A nanobody against the sulfur-relay subunit TusB

The target was the sulfurtransferase complex subunit TusB from Acinetobacter: MLISTLFLIQSDYSSASTKLVQLQPLLQCSDSVVLMGDAVLHAQHDALQHVERLYVLDTDAALLTPQLPTHIQVISYAQFADICLAHTRCMSIK

The starting nanobody, numbered sequentially rather than by an antibody scheme, was: QVQLVESGGGLVQVGGSLRLSCVVSGSISGINSLGWYRQAPGKRREMVADIFKFGVTTYAGSVKGRFTISRDNAKKTSYLQMNNVKPEDTGVYYCRLEDDEEYWGQGTQVTVSS

Backbone model:
Amino acid sequence: MLISTLFLIQSDYSSASTKLVQLQPLLQCSDSVVLMGDAVLHAQHDALQHVERLYVLDTDAALLTPQLPTHIQVISYAQFADICLAHTRCMSIK
Amino acid sequence: QVQLVESGGGLVQVGGSLRLSCVVSGSISGINSLGWYRQAPGKRREMVADIFKFGVTTYAGSVKGRFTISRDNAKKTSYLQMNNVKPEDTGVYYCRLEDDEEYWGQGTQVTVSS
């Protein structure tokens, strides 16, 4: 049975880097990452380079520069809800 | 046995259009997502577009507004409509299906000529 995890990175800016490094070896191809709040400022973090499904909410995207990495997707809350339902589980990383 | 077969690739001029198809065959219990990924020589495979179980679509920033993913559940087929293509869209395009397992097609080559 495929286990697909949607990881919600809700850590503050100062702790998010450490959390991303700790998460990196646990990520699988079927997993996805959502950067939330101040964590979006880590969008270019090396630990995220292999994440194929990397999301930022449209309400948080205003905090970023106009040009995002090509693999980052900006999503609405409605899209976020449906994406959560498409994964086996969601895990908050604070 | 589940198989994914891509088709529709080929040579296309910059600014032109191309439509890719992915036909799913075999016994599947459901579809959590269908997606398109691409890989250029010497580069990492990247996500292009996903369509999820309830019809929500997501796109990589580099293709948003130019590409459209859709599906026909009766035909078990996913489509990627590629418009206003650019040289950086060149690569092998792979179809991906997730249900209780993950499946990949063998890929179809898209080459954008200037």

Every structure and every effect on binding described here was computed, and none was observed in an experiment.

We began with the double swap Arg96Gly/Asp100Ser, in the binder's CDR3. Arg96 had hydrogen-bonded to the backbone of target Cys29, while sitting near the like charge of target Arg53, and Asp100 had made a backbone-to-backbone hydrogen bond with target Leu2. Introduced into the binder, the pair compromised the predicted affinity, so the starting design remained our template, the best design so far. The variant had no reliable docked pose. Since serine keeps the backbone that Asp100 was using, suspicion fell on the glycine, which removed a side-chain bond and may have loosened the loop, but the pair could not settle that.

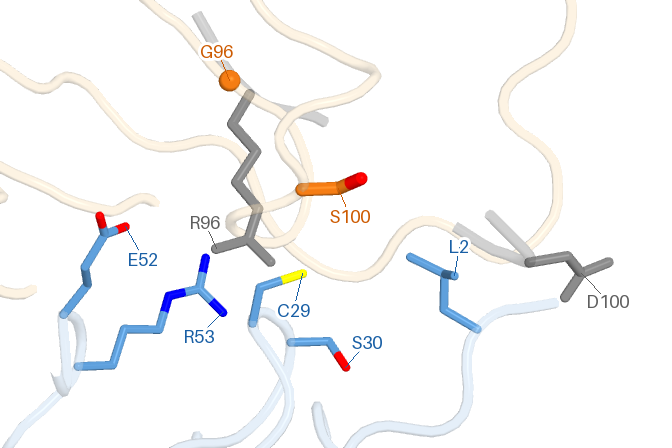
Arg96Gly/Asp100Ser near target Leu2, Cys29 and Arg53, with old side chains in gray, new ones in orange and target residues in blue. Each close-up shows one of several predicted models, with close polar atoms joined by dashes; the text counts only contacts that most of the models share.

Round two was Lys53Arg, in CDR2, where the lysine had no steady contact with the target. The short version: likely no change in binding, and we kept the template. The arginine only grazed target Asp82. Binder Phe54 and Val56 gained backbone hydrogen bonds to that aspartate, while framework Ser62 lost its packing against target Thr70. Trading one long, positive side chain for another apparently mattered little.

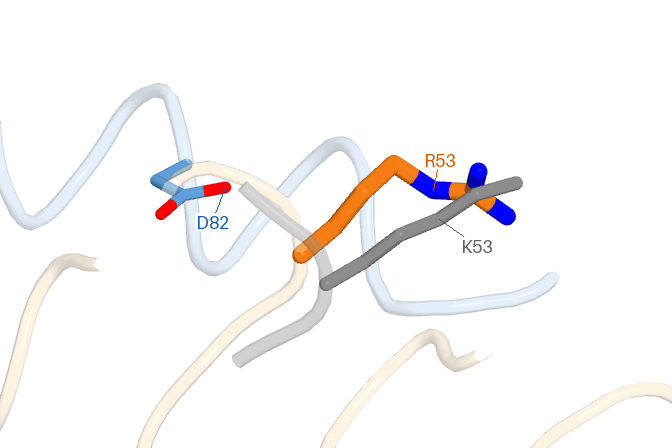
Lys53Arg beside target Asp82.

Next came Glu101Ser, at a CDR3 residue that just brushed target Leu2. This likely made the binder neither tighter nor looser than the template, and it was not kept. Serine brushed Leu2 in the same way, which suggested that the interface depended on neither the length nor the charge of this glutamate.

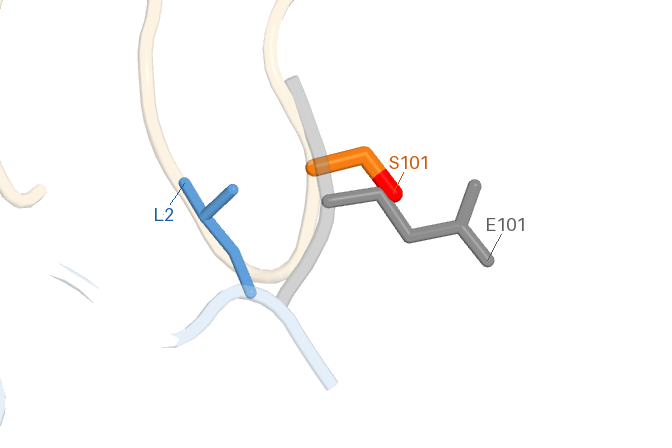
Glu101Ser with target Leu2.

Round four brought Thr58Lys/Glu98Gln. In CDR2, Thr58 had packed against target Tyr55 and hydrogen-bonded to target Gln73. In CDR3, Glu98 had rested on target Leu2 and formed a salt bridge with target Arg53. On this prediction, the pair would make binding weaker, and we set it aside. No dependable complex emerged. Glutamine has nearly the shape of glutamate but lacks the charge for a salt bridge, and lysine put a long, charged chain where a compact one had fitted. Either could have been responsible.

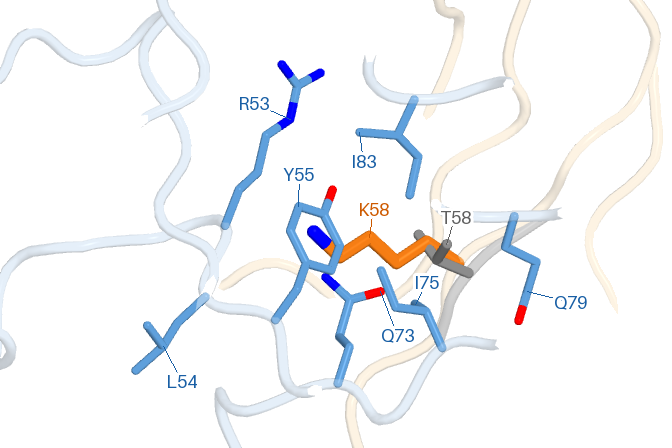
Thr58Lys laid onto the template's pose, among target residues including Arg53, Tyr55 and Gln73.

We then came to Phe54Ile, in CDR2, where the ring had lain against Leu85 on a target helix. The binder with this swap was expected to bind less avidly than the template, which stayed in place. The variant could not be docked with confidence. This was a single swap between hydrophobic residues, so greasiness alone seemed insufficient. A flat ring probably covered the leucine in a way that the shorter, branched isoleucine could not.

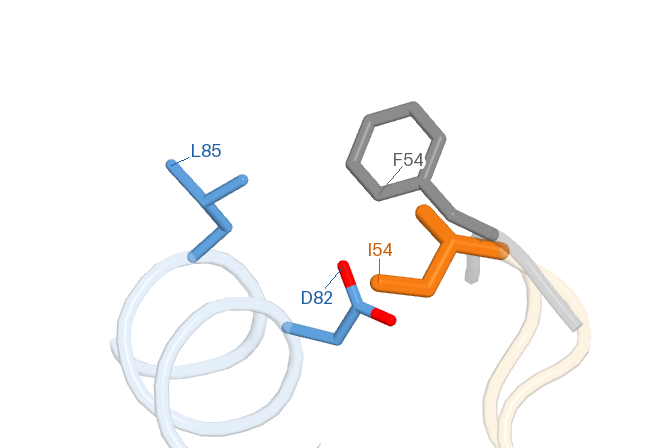
Phe54Ile next to target Asp82 and Leu85.

Round six was Thr58Leu/Glu98Tyr, again replacing the threonine that met target Tyr55 and Gln73 and the glutamate that met target Leu2 and Arg53. Per the model, this probably impaired recognition of the target, and it was dropped. The pose was too uncertain to read contacts from. Leucine has no hydroxyl to offer Gln73, and tyrosine has no charge to offer Arg53. As in round four, both polar interactions were at stake together, so we could not divide the blame.

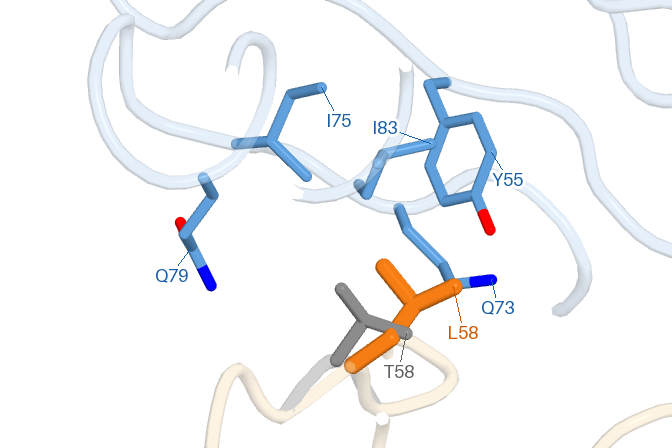
Thr58Leu placed on the template's pose, near target Tyr55, Gln73 and Ile75.

Then came Tyr59His/Arg96Gly. Tyr59, in CDR2, had used its backbone to hydrogen-bond to target Gln73, and Arg96 had reached the backbone of target Cys29. With these swaps in the binder, the computed affinity suffered, and the template was unchanged. There was no trustworthy pose. Histidine could in principle have kept the backbone bond, and the glycine was shared with round one, so the case against losing Arg96 grew, though it remained circumstantial.

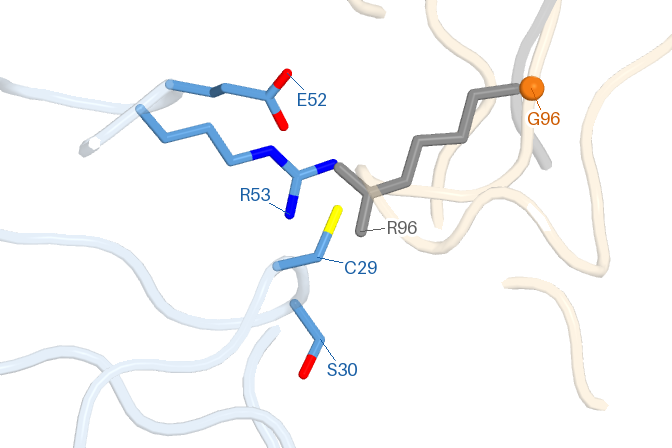
Arg96Gly overlaid on the template's pose, with target Cys29, Ser30, Glu52 and Arg53.

In round eight we had Thr57Arg/Arg96Tyr, altering a CDR2 residue whose backbone bonded to target Gln79, along with that same arginine by target Cys29. In brief, binding was likely worse, and neither swap was carried forward. The model found no convincing placement. Every variant that removed Arg96 had now fared badly, despite relieving its apparent repulsion with target Arg53. Its reach and hydrogen bonding may have outweighed that cost, but it was never changed alone.

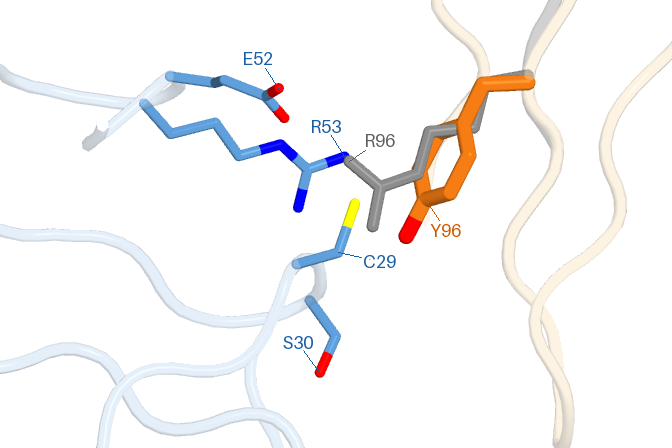
Arg96Tyr near target Cys29, Ser30, Glu52 and Arg53.

Round nine was Asp100Thr, at the CDR3 residue whose backbone paired with that of target Leu2. It likely left the binder about as tight as the template, so we did not adopt it. Threonine kept the backbone bond, and binder Val56 picked up a backbone hydrogen bond to target Asp82. A contact made through the main chain can survive a change of side chain, and that seemed to be the case here.

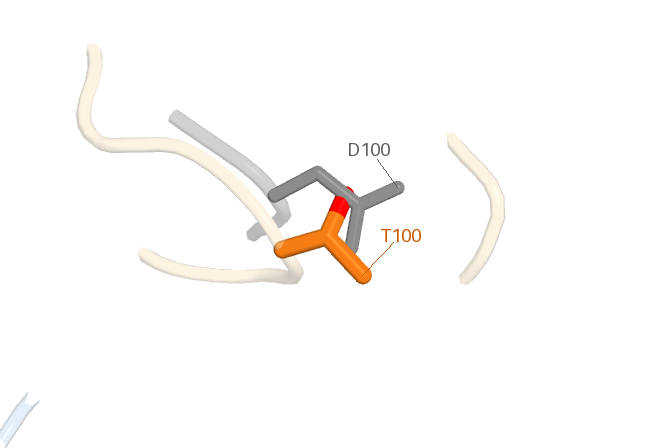
Asp100Thr, with no target residue close enough to be drawn.

Next door was Asp99Ala, where the aspartate had only skimmed target Leu2. On this prediction, the swap would make binding stronger, and the variant became the new template. Alanine skimmed Leu2 just as lightly, so the contacts did not explain the gain. Removing a charge from a very acidic loop might have helped CDR3 settle, but that was conjecture.

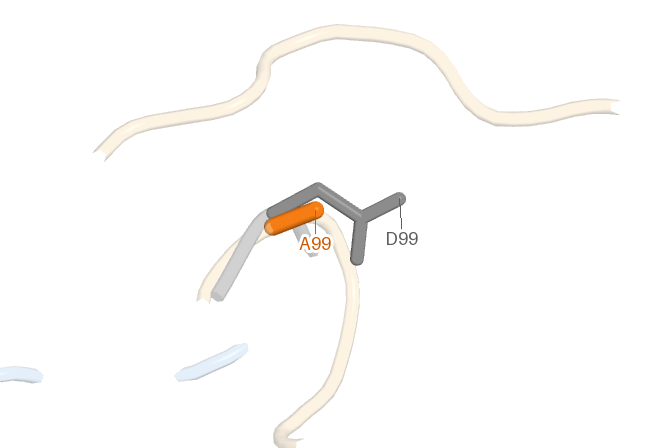
Asp99Ala, with no target residue near enough to show.

On that background came Lys53Gly/Thr58Asn, both in CDR2. In this template Lys53 hydrogen-bonded to the backbone of target Leu85, and Thr58 still engaged target Tyr55 and Gln73. The resulting binder was expected to bind far less avidly than the template, and we discarded it. No credible pose remained. Glycine removed the lysine's bond and added flexibility, while asparagine, though polar, lacked threonine's branched shape for packing. Position 58 had now been changed to charged, hydrophobic and polar residues without success, always alongside another swap.

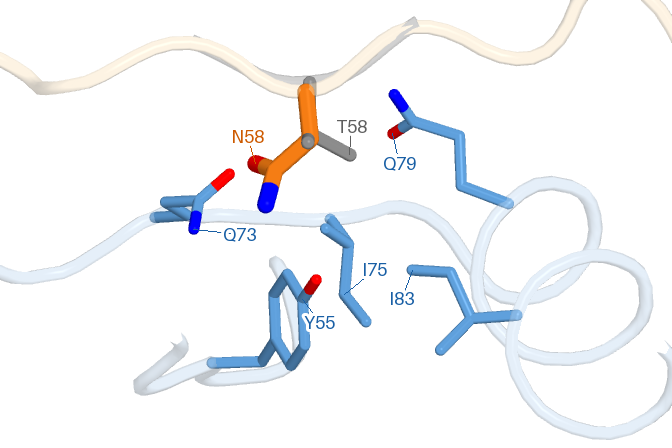
Thr58Asn set onto the template's pose, near target Tyr55, Gln73 and Ile75.

Round twelve was Val56Trp, at a CDR2 residue nestled against Gln79 and Asp82 of the target helix. Per the model, it probably impaired recognition severely, and the template stood. The variant had no well-defined binding position. Valine was already close against the helix, so the likeliest reading was that a bulky indole had no room and pushed the loop away.

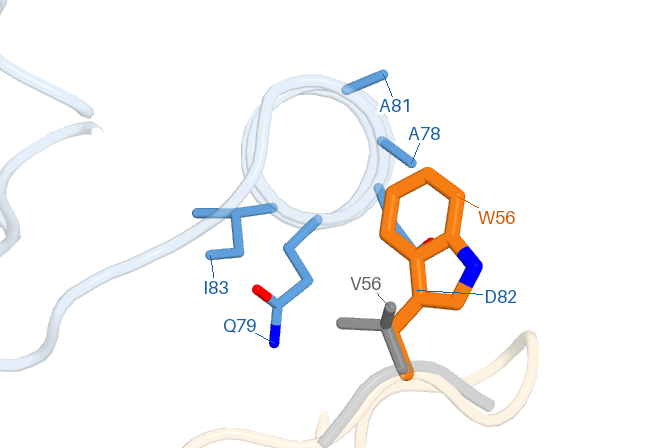
Val56Trp superimposed on the template's pose, against target Gln79, Asp82 and Ile83.

We moved on to Phe52Lys/Asp100Ile. Phe52, in CDR2, had packed on target Ile83 and Ala86, and Asp100 had made its backbone bond to target Leu2. Introduced together, these swaps badly compromised the predicted affinity and were not retained. The model could not place the binder reliably. Lysine would have brought a positive charge onto a hydrophobic patch near target Arg53, which made it the likelier culprit. Position 100 had tolerated threonine, although isoleucine there was not examined separately.

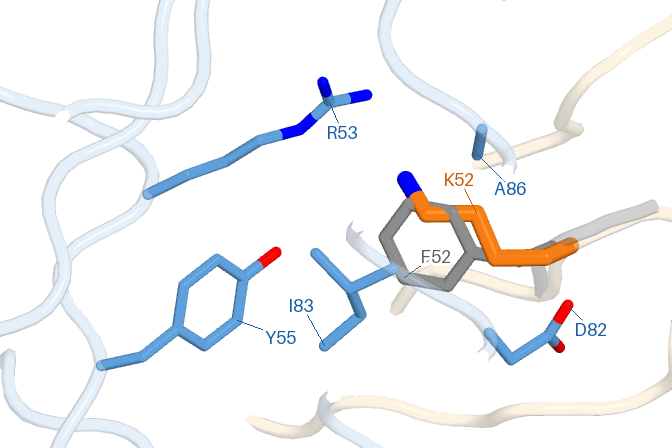
Phe52Lys laid onto the template's pose, near target Arg53, Ile83 and Ala86.

Round fourteen was Val56Thr, again at the valine lying against target Gln79 and Asp82. The short version: likely much better binding, and this became the template. Threonine kept both packing contacts, added target Ile83, and hydrogen-bonded to Asp82 through both its backbone and its side chain. The framework contacts shifted too. Binder Tyr37 moved its packing from target Glu52 to Cys29, and binder Met47 left target Gln73 to pack on Glu52 and make a backbone hydrogen bond with it, while binder Arg45 lost its salt bridge to Glu52. Threonine is about the size of valine, with a hydroxyl in place of a methyl, so it probably fitted where tryptophan could not while giving the aspartate a polar partner.

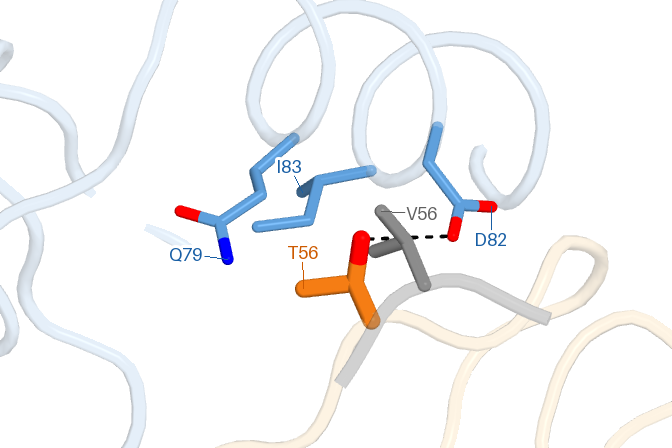
Val56Thr against target Gln79, Asp82 and Ile83.

Then came Ser33Val/Asp100Thr. Ser33, in CDR1, had hydrogen-bonded to target Arg53 at the start but by now made only glancing contact with it, and Asp100 still paired with the backbone of target Leu2. The two swaps likely made a tighter binder than the template, and both were carried forward. Val33 lightly touched target Arg53 and Ala86, and Thr100 preserved the backbone bond. Binder Phe52 stopped packing on target Arg53, and binder Arg96 lost a hydrogen bond to target Ser30. Asp100Thr had been neutral earlier, which hinted at the valine, but the template had since changed, and these faint contacts did not really account for the gain.

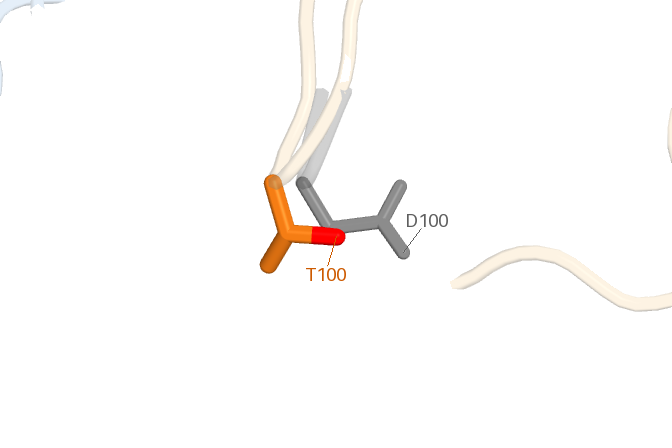
Asp100Thr, with no target residue within drawing distance.

Round sixteen was Asn32Asp, in CDR1, where the asparagine had packed against target Ala86. On this prediction, binding would be no different, and we kept the template. Aspartate made no steady contact with the target. Binder Arg96 regained its hydrogen bond to target Ser30, and binder Lys53 lost a backbone bond to target Asp82. The contact with Ala86 at this position was apparently dispensable.

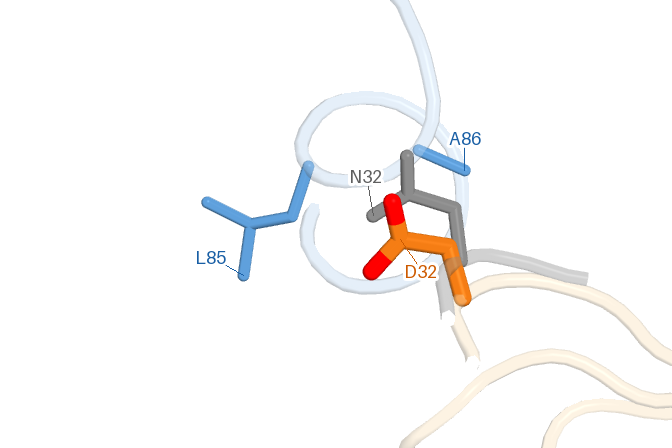
Asn32Asp near target Leu85 and Ala86.

The best design overall was therefore the one from round fifteen, carrying Ser33Val/Val56Thr/Asp99Ala/Asp100Thr. It had a confidently modelled interface and was predicted to bind far better than the starting nanobody.

Its sequence was: QVQLVESGGGLVQVGGSLRLSCVVSGSISGINVLGWYRQAPGKRREMVADIFKFGTTTYAGSVKGRFTISRDNAKKTSYLQMNNVKPEDTGVYYCRLEATEEYWGQGTQVTVSS

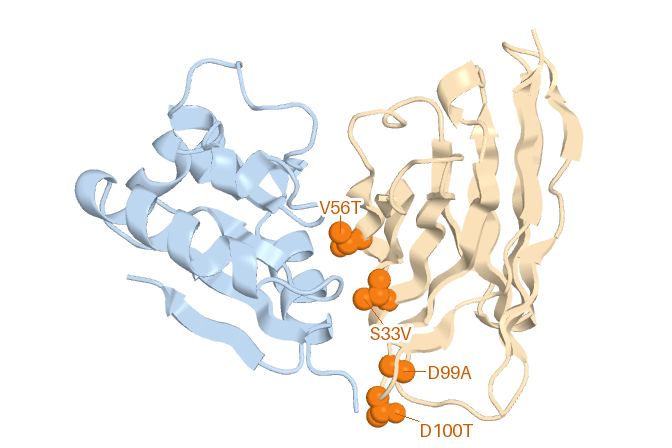
The final complex, with the target in pale blue, the binder in pale orange and the side chains that differ from the start as orange spheres.

So what did this target want? Above all, the predictions favored a close fit of the binder's CDR2 against the target helix from Gln79 to Ala86. Target Asp82 took backbone hydrogen bonds from binder residues 53 to 56, and position 56 did best with a small, branched side chain bearing a hydroxyl. The favored hydrophobic contacts were aromatic, with binder Phe54 on target Leu85 and, less directly tested, binder Phe52 on target Ile83 and Ala86. Compact binder Thr58 lay against target Tyr55 and Gln73, with the backbone of binder Tyr59 bonded to Gln73.

Elsewhere, the favored design met target Arg53 with the acidic binder residues Asp50 and Glu98, kept binder Arg96 against target Cys29, and held target Leu2 through the backbone of binder position 100, where aspartate or threonine served. At the margins, the predictions favored alanine at binder position 99, accommodated valine at 33, and were indifferent to the swaps tried at 32 and 101. They argued most clearly against bulk at 56 and against trading the ring at 54 for isoleucine. On the evidence of paired swaps only, they also discouraged a positive charge at 52, glycine at 53, and replacing Thr58, Arg96 or Glu98.